A histidine on a strand, next to a helix bearing lysine, phenylalanine, valine and tyrosine, marks this site on an FAD-dependent oxidoreductase from Bacillales. The binder is a helical 63-residue miniprotein. Every structure and binding effect here is computed, and however plausible, none has been measured.

Target: MKLKMNGPLGGGAGYLQNNSPSLLIAGGIGITPFRSIITQLKTEEIGQNNLHLLYLDSNKAFIFKDELDGIAENTSISVTYLDSRDELHQEIDKFTNVYKNGSKYYIAGPKPMVDTISISLTNNNISKQNIKKDAFFGN

Starting binder: MLTEDDVQYLLYSGDPDAIAIAKRLKRKIRETGDLKEAWDSLSDDEQRRLTEAMERFKRRFFQ

Here is the predicted structure of the unmutated complex.
Amino acid sequence: MKLKMNGPLGGGAGYLQNNSPSLLIAGGIGITPFRSIITQLKTEEIGQNNLHLLYLDSNKAFIFKDELDGIAENTSISVTYLDSRDELHQEIDKFTNVYKNGSKYYIAGPKPMVDTISISLTNNNISKQNIKKDAFFGN
Amino acid sequence: MLTEDDVQYLLYSGDPDAIAIAKRLKRKIRETGDLKEAWDSLSDDEQRRLTEAMERFKRRFFQ
Repeated sequence: MKLKMNGPLGGGAGYLQNNSPSLLIAGGIGITPFRSIITQLKTEEIGQNNLHLLYLDSNKAFIFKDELDGIAENTSISVTYLDSRDELHQEIDKFTNVYKNGSKYYIAGPKPMVDTISISLTNNNISKQNIKKDAFFGN
Repeated sequence: MLTEDDVQYLLYSGDPDAIAIAKRLKRKIRETGDLKEAWDSLSDDEQRRLTEAMERFKRRFFQ
């Protein structure tokens, strides 16, 4: 049995080089690739990005919280910690209301979560070309 | 006075000055548990800058 991280996020910081807003949506161990990208942006001193992370953890463990808070402290990057799917969908709705198809949307997490969020984005009229997925299969 | 939803919208706004003040306000809301107390702890200038930033944000995105 194995977990894989497949999809368009394999390019690292390259997909984050424009100044357009980006929403990163993480569930479970799906935080790991986003933590890596955010750390790389800070380390490379890449210019200010309109980058926003929604981190869902229904167990409230929020691994990496102290590190993510430290990175966000002196940047325009926002990190929002959520412990319910209802709160997550409320924040997604707020963000899509503002930026619509002017933003990229990146989802990393268990496949059922990625699928549910992808449907929600499509129902908010977000084009599939602006939705990037990194789904993993649990057992 | 701004609501907690207004504060979150400003965090998404891409306006660095508004974001910095909004992050301080959000932290104070967590620490005090009371939006009005947190808001009142900001200087008059910070309150004005956030109010004006929210007005610009609403005009740009919700008008």

Each step makes substitutions in the binder and is compared with the reference, meaning the best design so far.

Step 1 is Y12G/K23T/F61Y. Binder Y12 lies against target H52 and F95 and hydrogen-bonds to E91 and Y99, K23 bonds to the backbone of target A72, T75 and I77, and F61 rests on V98 and Y99. The predicted hold is far looser, with no reliable pose. Losing both a ring and lysine's reach could explain it, though the effects can't be separated.

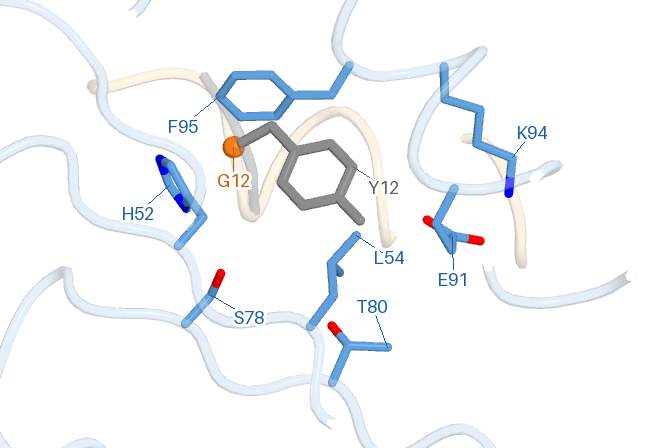
Y12G overlaid on the earlier pose near H52, E91 and F95, with the old side chain gray, the new orange and target residues blue. Throughout, dashed lines are the polar contacts of just the one model drawn; a bond that most other predictions lack is treated as absent in the text.

Step 2 is G14L, at a loop glycine that only grazes target N50 and Y99. This is predicted to make a better binder. Leucine packs against target P21, N50 and Y99, probably filling space that glycine leaves empty. Binder L11 gains backbone hydrogen bonds with H52 and S78, and Y12 with H52, while S13 loses its bond to Y99. G14L joins the reference.

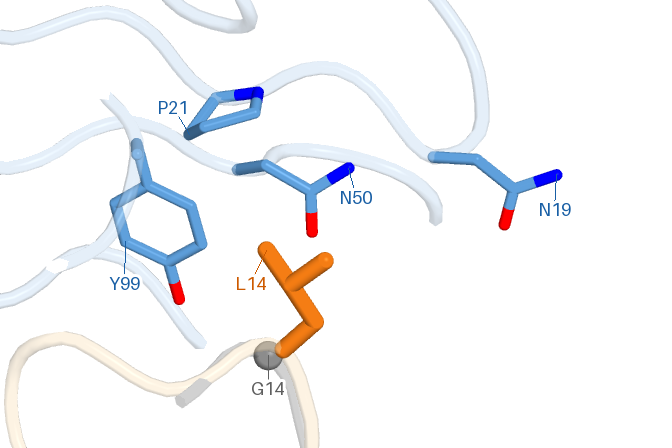
G14L beside target P21, N50 and Y99.

Step 3 is F57Y, in helix 4, where the phenylalanine leans on target V98. Should the binder carry it, affinity is expected to fall sharply. No convincing pose emerges, and the contacts don't explain why one hydroxyl costs so much here.

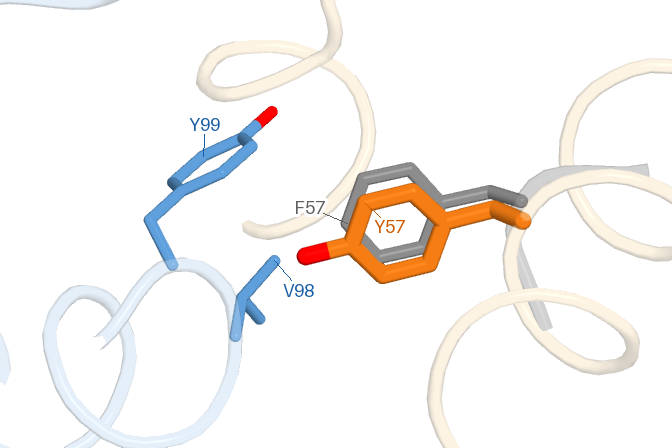
F57Y with target V98 and Y99.

Step 4 is L11R/K23Y/F62I. L11 has its backbone bonds with target H52 and S78, K23 bonds to the backbone around T75 and touches A72 and S78, and F62 contacts V98. The modelled interaction is greatly weakened, and placement becomes uncertain. Tyrosine can't mimic lysine's charged tip, which is one possible cause among the three.

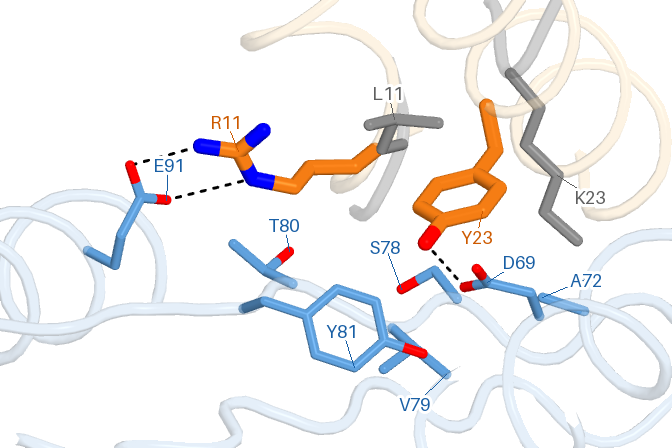
K23Y and L11R near target A72, S78 and T80.

Step 5 is I19M, where the isoleucine sits against target S76. The computed grip is much looser, with no dependable pose. Methionine is also hydrophobic, so the difference may lie in isoleucine's compact, branched shape.

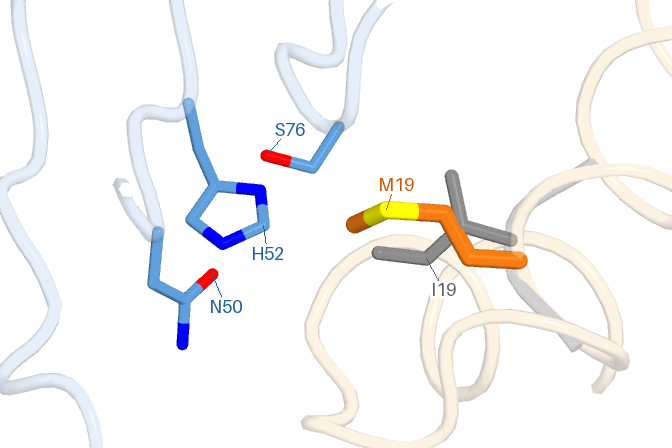
I19M near target N50, H52 and S76.

Step 6 is Y9R/L11Y/Y12F. Y9 covers target K94 and V98, and L11 has its backbone bonds. Y12 packs against H52, L54 and F95 and bonds to H52, Y99 and E91. The prediction is a far poorer binder that can't be placed reliably. Arginine beside target K94 may be repelled, and phenylalanine lacks the hydroxyl for E91, but neither is tested alone.

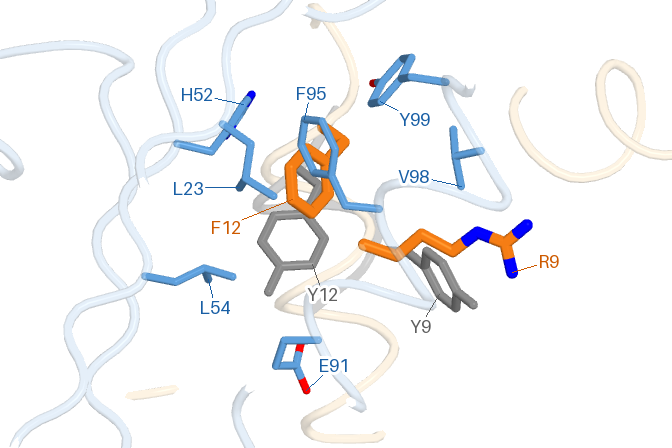
Y12F and Y9R superimposed on the earlier pose, near target H52, E91, F95 and V98.

Step 7 is K23E, replacing the lysine that bonds to the backbone of target A72, T75 and I77. Expected affinity drops steeply, and no trustworthy pose remains. Backbone carbonyls welcome an ammonium group, whereas a carboxylate has no hydrogen to donate and probably repels them.

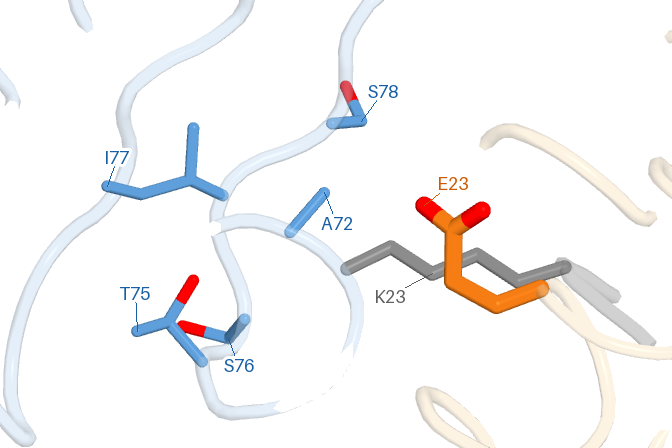
K23E laid onto the earlier pose beside target A72, T75 and I77.

Step 8 is L11F/I19R/F62L. The old residues meet target H52 and S78, S76, and V98, respectively. In the model the interaction is severely weakened, leaving the pose unresolved. Extra bulk at binder positions 11 and 19 may crowd the strands and loop, though losing the F62 ring could also matter.

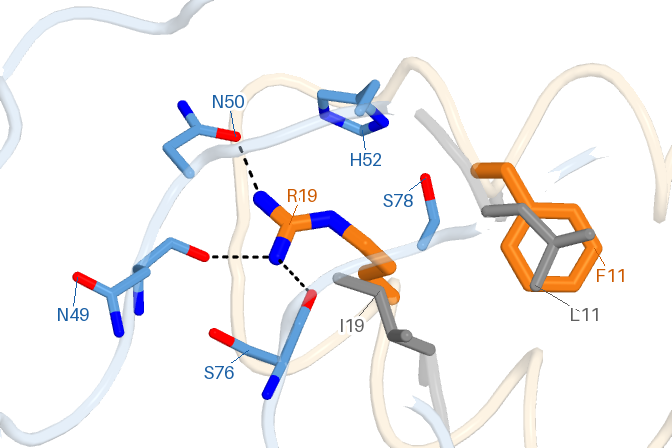
I19R and L11F near target H52, S76 and S78.

Step 9 is L11V/Y12W/F61H. L11 bonds through its backbone to target H52 and S78, Y12 spans H52, L54, E91, F95 and Y99, and F61 covers V98 and Y99. The predicted hold is tighter. W12 keeps the backbone bond to H52 and packs against H52, K94 and F95, giving up the E91 bond. V11 only brushes the strands, and H61 retains V98.

Elsewhere, binder D5 packs against K94, Y9 bonds to its backbone, and K26 bonds to T80. The Q8 bond to T80 goes, as does the packing of L14 on Y99 and K23 on A72. The broader indole may reseat helix 1, but credit belongs to the trio, which is carried forward.

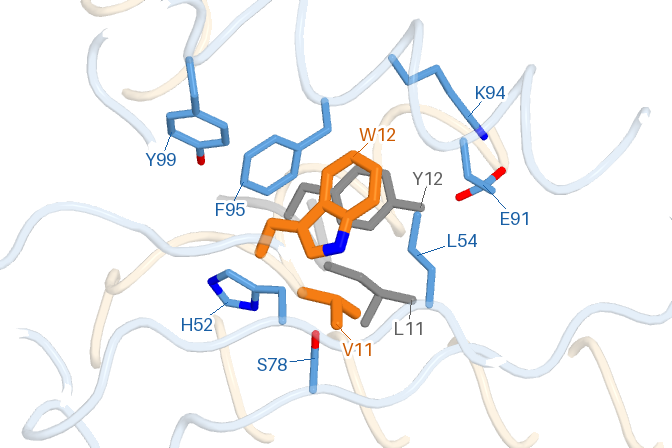
Y12W and L11V among target H52, S78, K94 and F95.

Step 10 is K26R/D40E/F57Y. K26 bonds to target T80, D40 has no lasting target contact, and F57 rests on V98. Together they are predicted to give a better binder. R26 bonds to both T80 and the V79 backbone, as suits a guanidinium group, while E40 still has no steady partner. Y57 packs against and bonds to Y99. Binder Q8 regains T80, and R30 no longer sits near the like-charged target K65.

F57Y fared badly alone in step 3, so its effect appears to depend on its surroundings, perhaps on H61 having replaced F61. All three enter the reference.

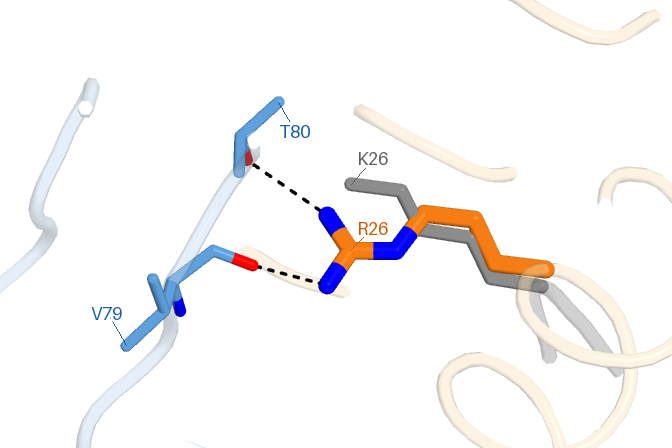
K26R beside target V79 and T80.

Step 11 is D5W, at the aspartate that packs against target K94 and forms a salt bridge with it. Affinity is expected to fall a long way, and the binder has no settled placement. Tryptophan removes the charge pairing and adds bulk, and either could be responsible.

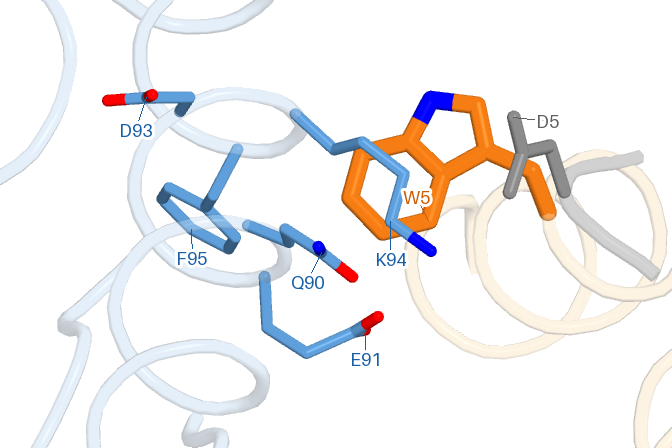
D5W overlaid on the earlier pose near target E91, K94 and F95.

Step 12 is I19K, again at the isoleucine on target S76. The computed interaction is weakened. Lysine bonds to the S76 backbone and binder Y57 picks up V98, but Y9 loses its bond to K94 and L14 its packing on S76. As with methionine, a long flexible chain seems a poor substitute for branched packing.

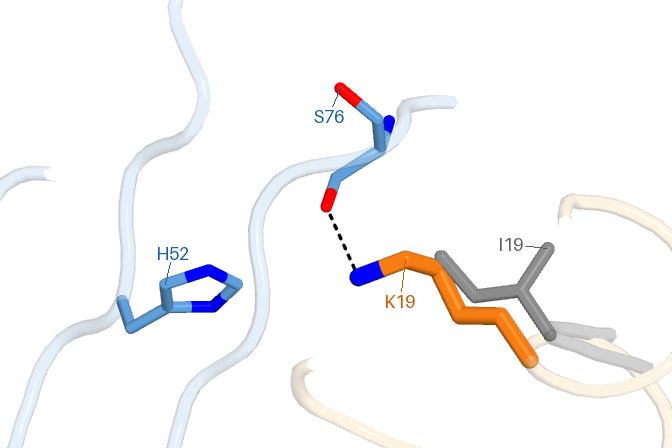
I19K with target H52 and S76.

Step 13 is K23V, where the lysine still bonds to the backbone of target A72, T75 and I77 and touches S78. The modelled hold is far looser, with no credible pose. Valine's side chain can neither reach nor bond to those carbonyls, so, as with glutamate, the missing donor is the likely cause.

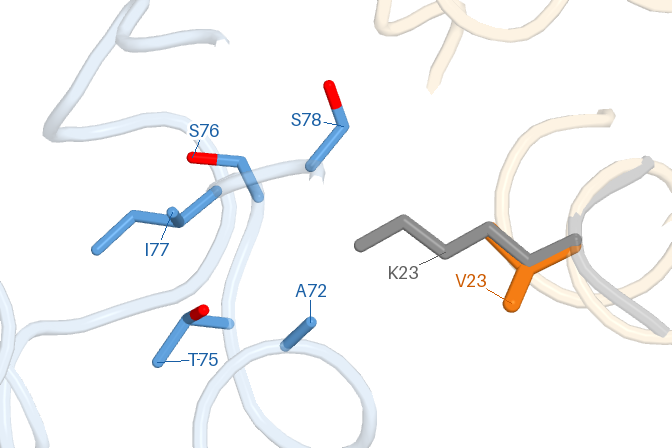
K23V superimposed on the earlier pose beside target A72, T75 and I77.

Step 14 is S13A, at a serine that scarcely meets target Y99. The prediction is a poorer binder. Alanine makes equally little contact, yet binder Y9 loses its bond to K94, and I19 and K23 lose their packing on S76 and S78. The hydroxyl may help shape the end of helix 1, though the contacts can't establish that.

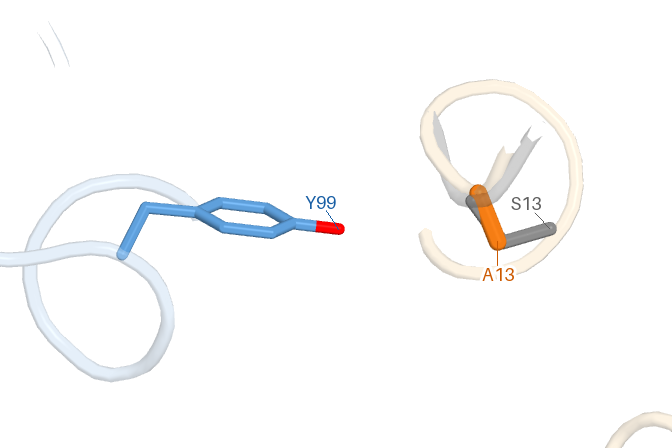
S13A next to target Y99.

Step 15 is D5E/Q8R/F62L. D5 pairs with target K94, Q8 bonds to T80, and F62 contacts V98. Predicted affinity falls heavily, and the pose is undetermined. Glutamate preserves the charge, so its extra length, the arginine or the lost ring might be at fault.

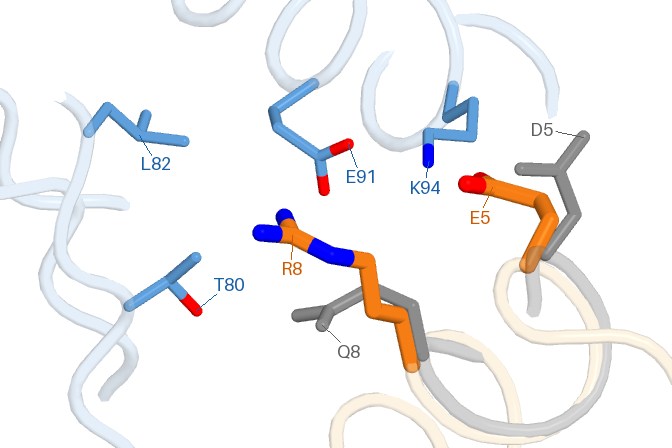
D5E and Q8R laid onto the earlier pose near target T80, E91 and K94.

Step 16 is Y9F/V11I/R26M. Y9 bonds to the target K94 backbone and covers K94 and V98, V11 skims H52 and S78, and R26 bonds to V79 and T80. The modelled interaction is much weaker, with no reliable arrangement. Removing hydrogen-bond donors at both 9 and 26 is a plausible reason.

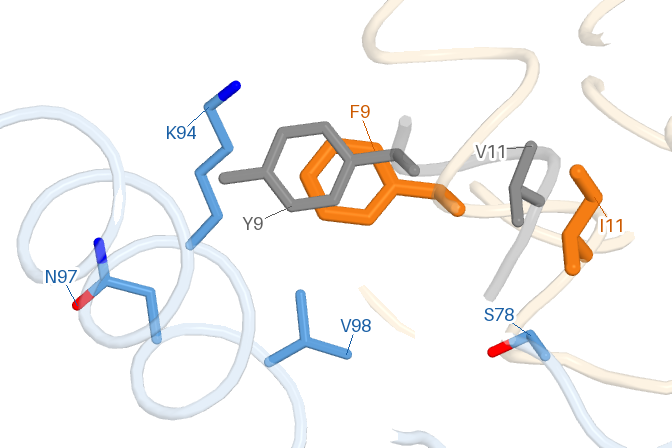
Y9F and V11I near target S78, K94 and V98.

Step 17 is D5A/Y9M/R26F. D5 and Y9 both hold target K94, while R26 holds V79 and T80. The computed grip is far looser, and no pose stands out. None of the new side chains can make the old polar bonds, which probably accounts for the combined loss.

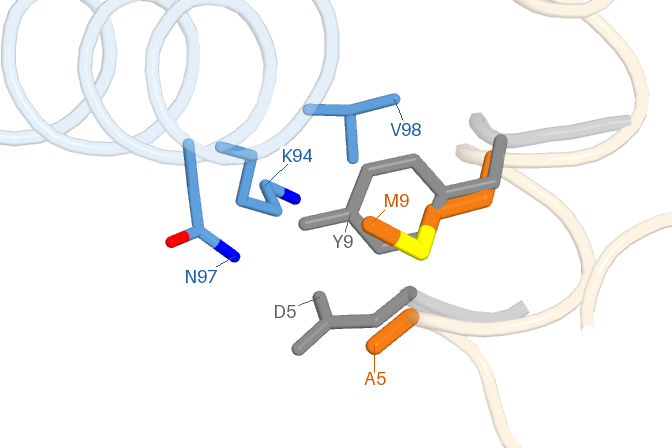
Y9M and D5A overlaid on the earlier pose near target K94, N97 and V98.

The best design is the reference from step 10, carrying L11V/Y12W/G14L/K26R/D40E/F57Y/F61H. It is predicted to bind far better than the starting design, with a confidently modelled interface.

Final binder: MLTEDDVQYLVWSLDPDAIAIAKRLRRKIRETGDLKEAWESLSDDEQRRLTEAMERYKRRHFQ

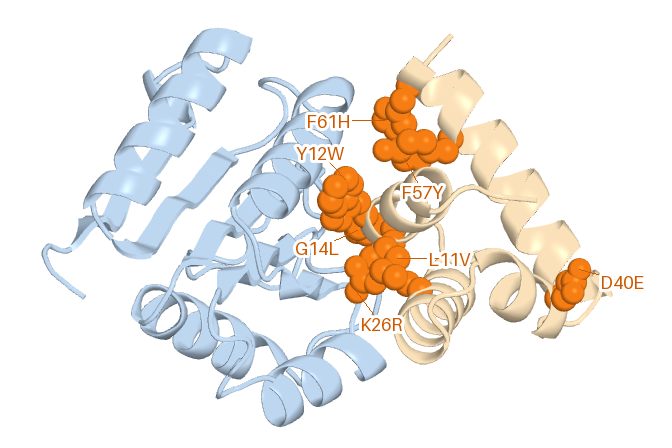
The final complex, with the target pale blue, the binder pale orange and side chains that differ from the start as orange spheres.

For this target, the predictions favor a large aromatic at binder position 12, against target H52, K94 and F95, with aspartate at 5 and tyrosine at 9 holding K94. They also favor donors for the target's exposed backbone: lysine at 23 for A72, T75 and I77, and arginine at 26 for V79, with both R26 and Q8 bonding to T80. Leucine at 14 and isoleucine at 19 supply packing around the target's loops, supported by serine at 13. Rings at 57, 61 and 62 cover V98 and Y99. The choices at 8, 9, 11, 12, 26, 61 and 62 rest only on combined substitutions, so they are less certain.

The predictions argue against removing the donor at 23, putting long flexible chains at 19, replacing D5 with bulk, or dropping the hydroxyl at 13. Larger residues at 11 appear only in poorer variants, and tyrosine at 57 is favored only alongside the other changes.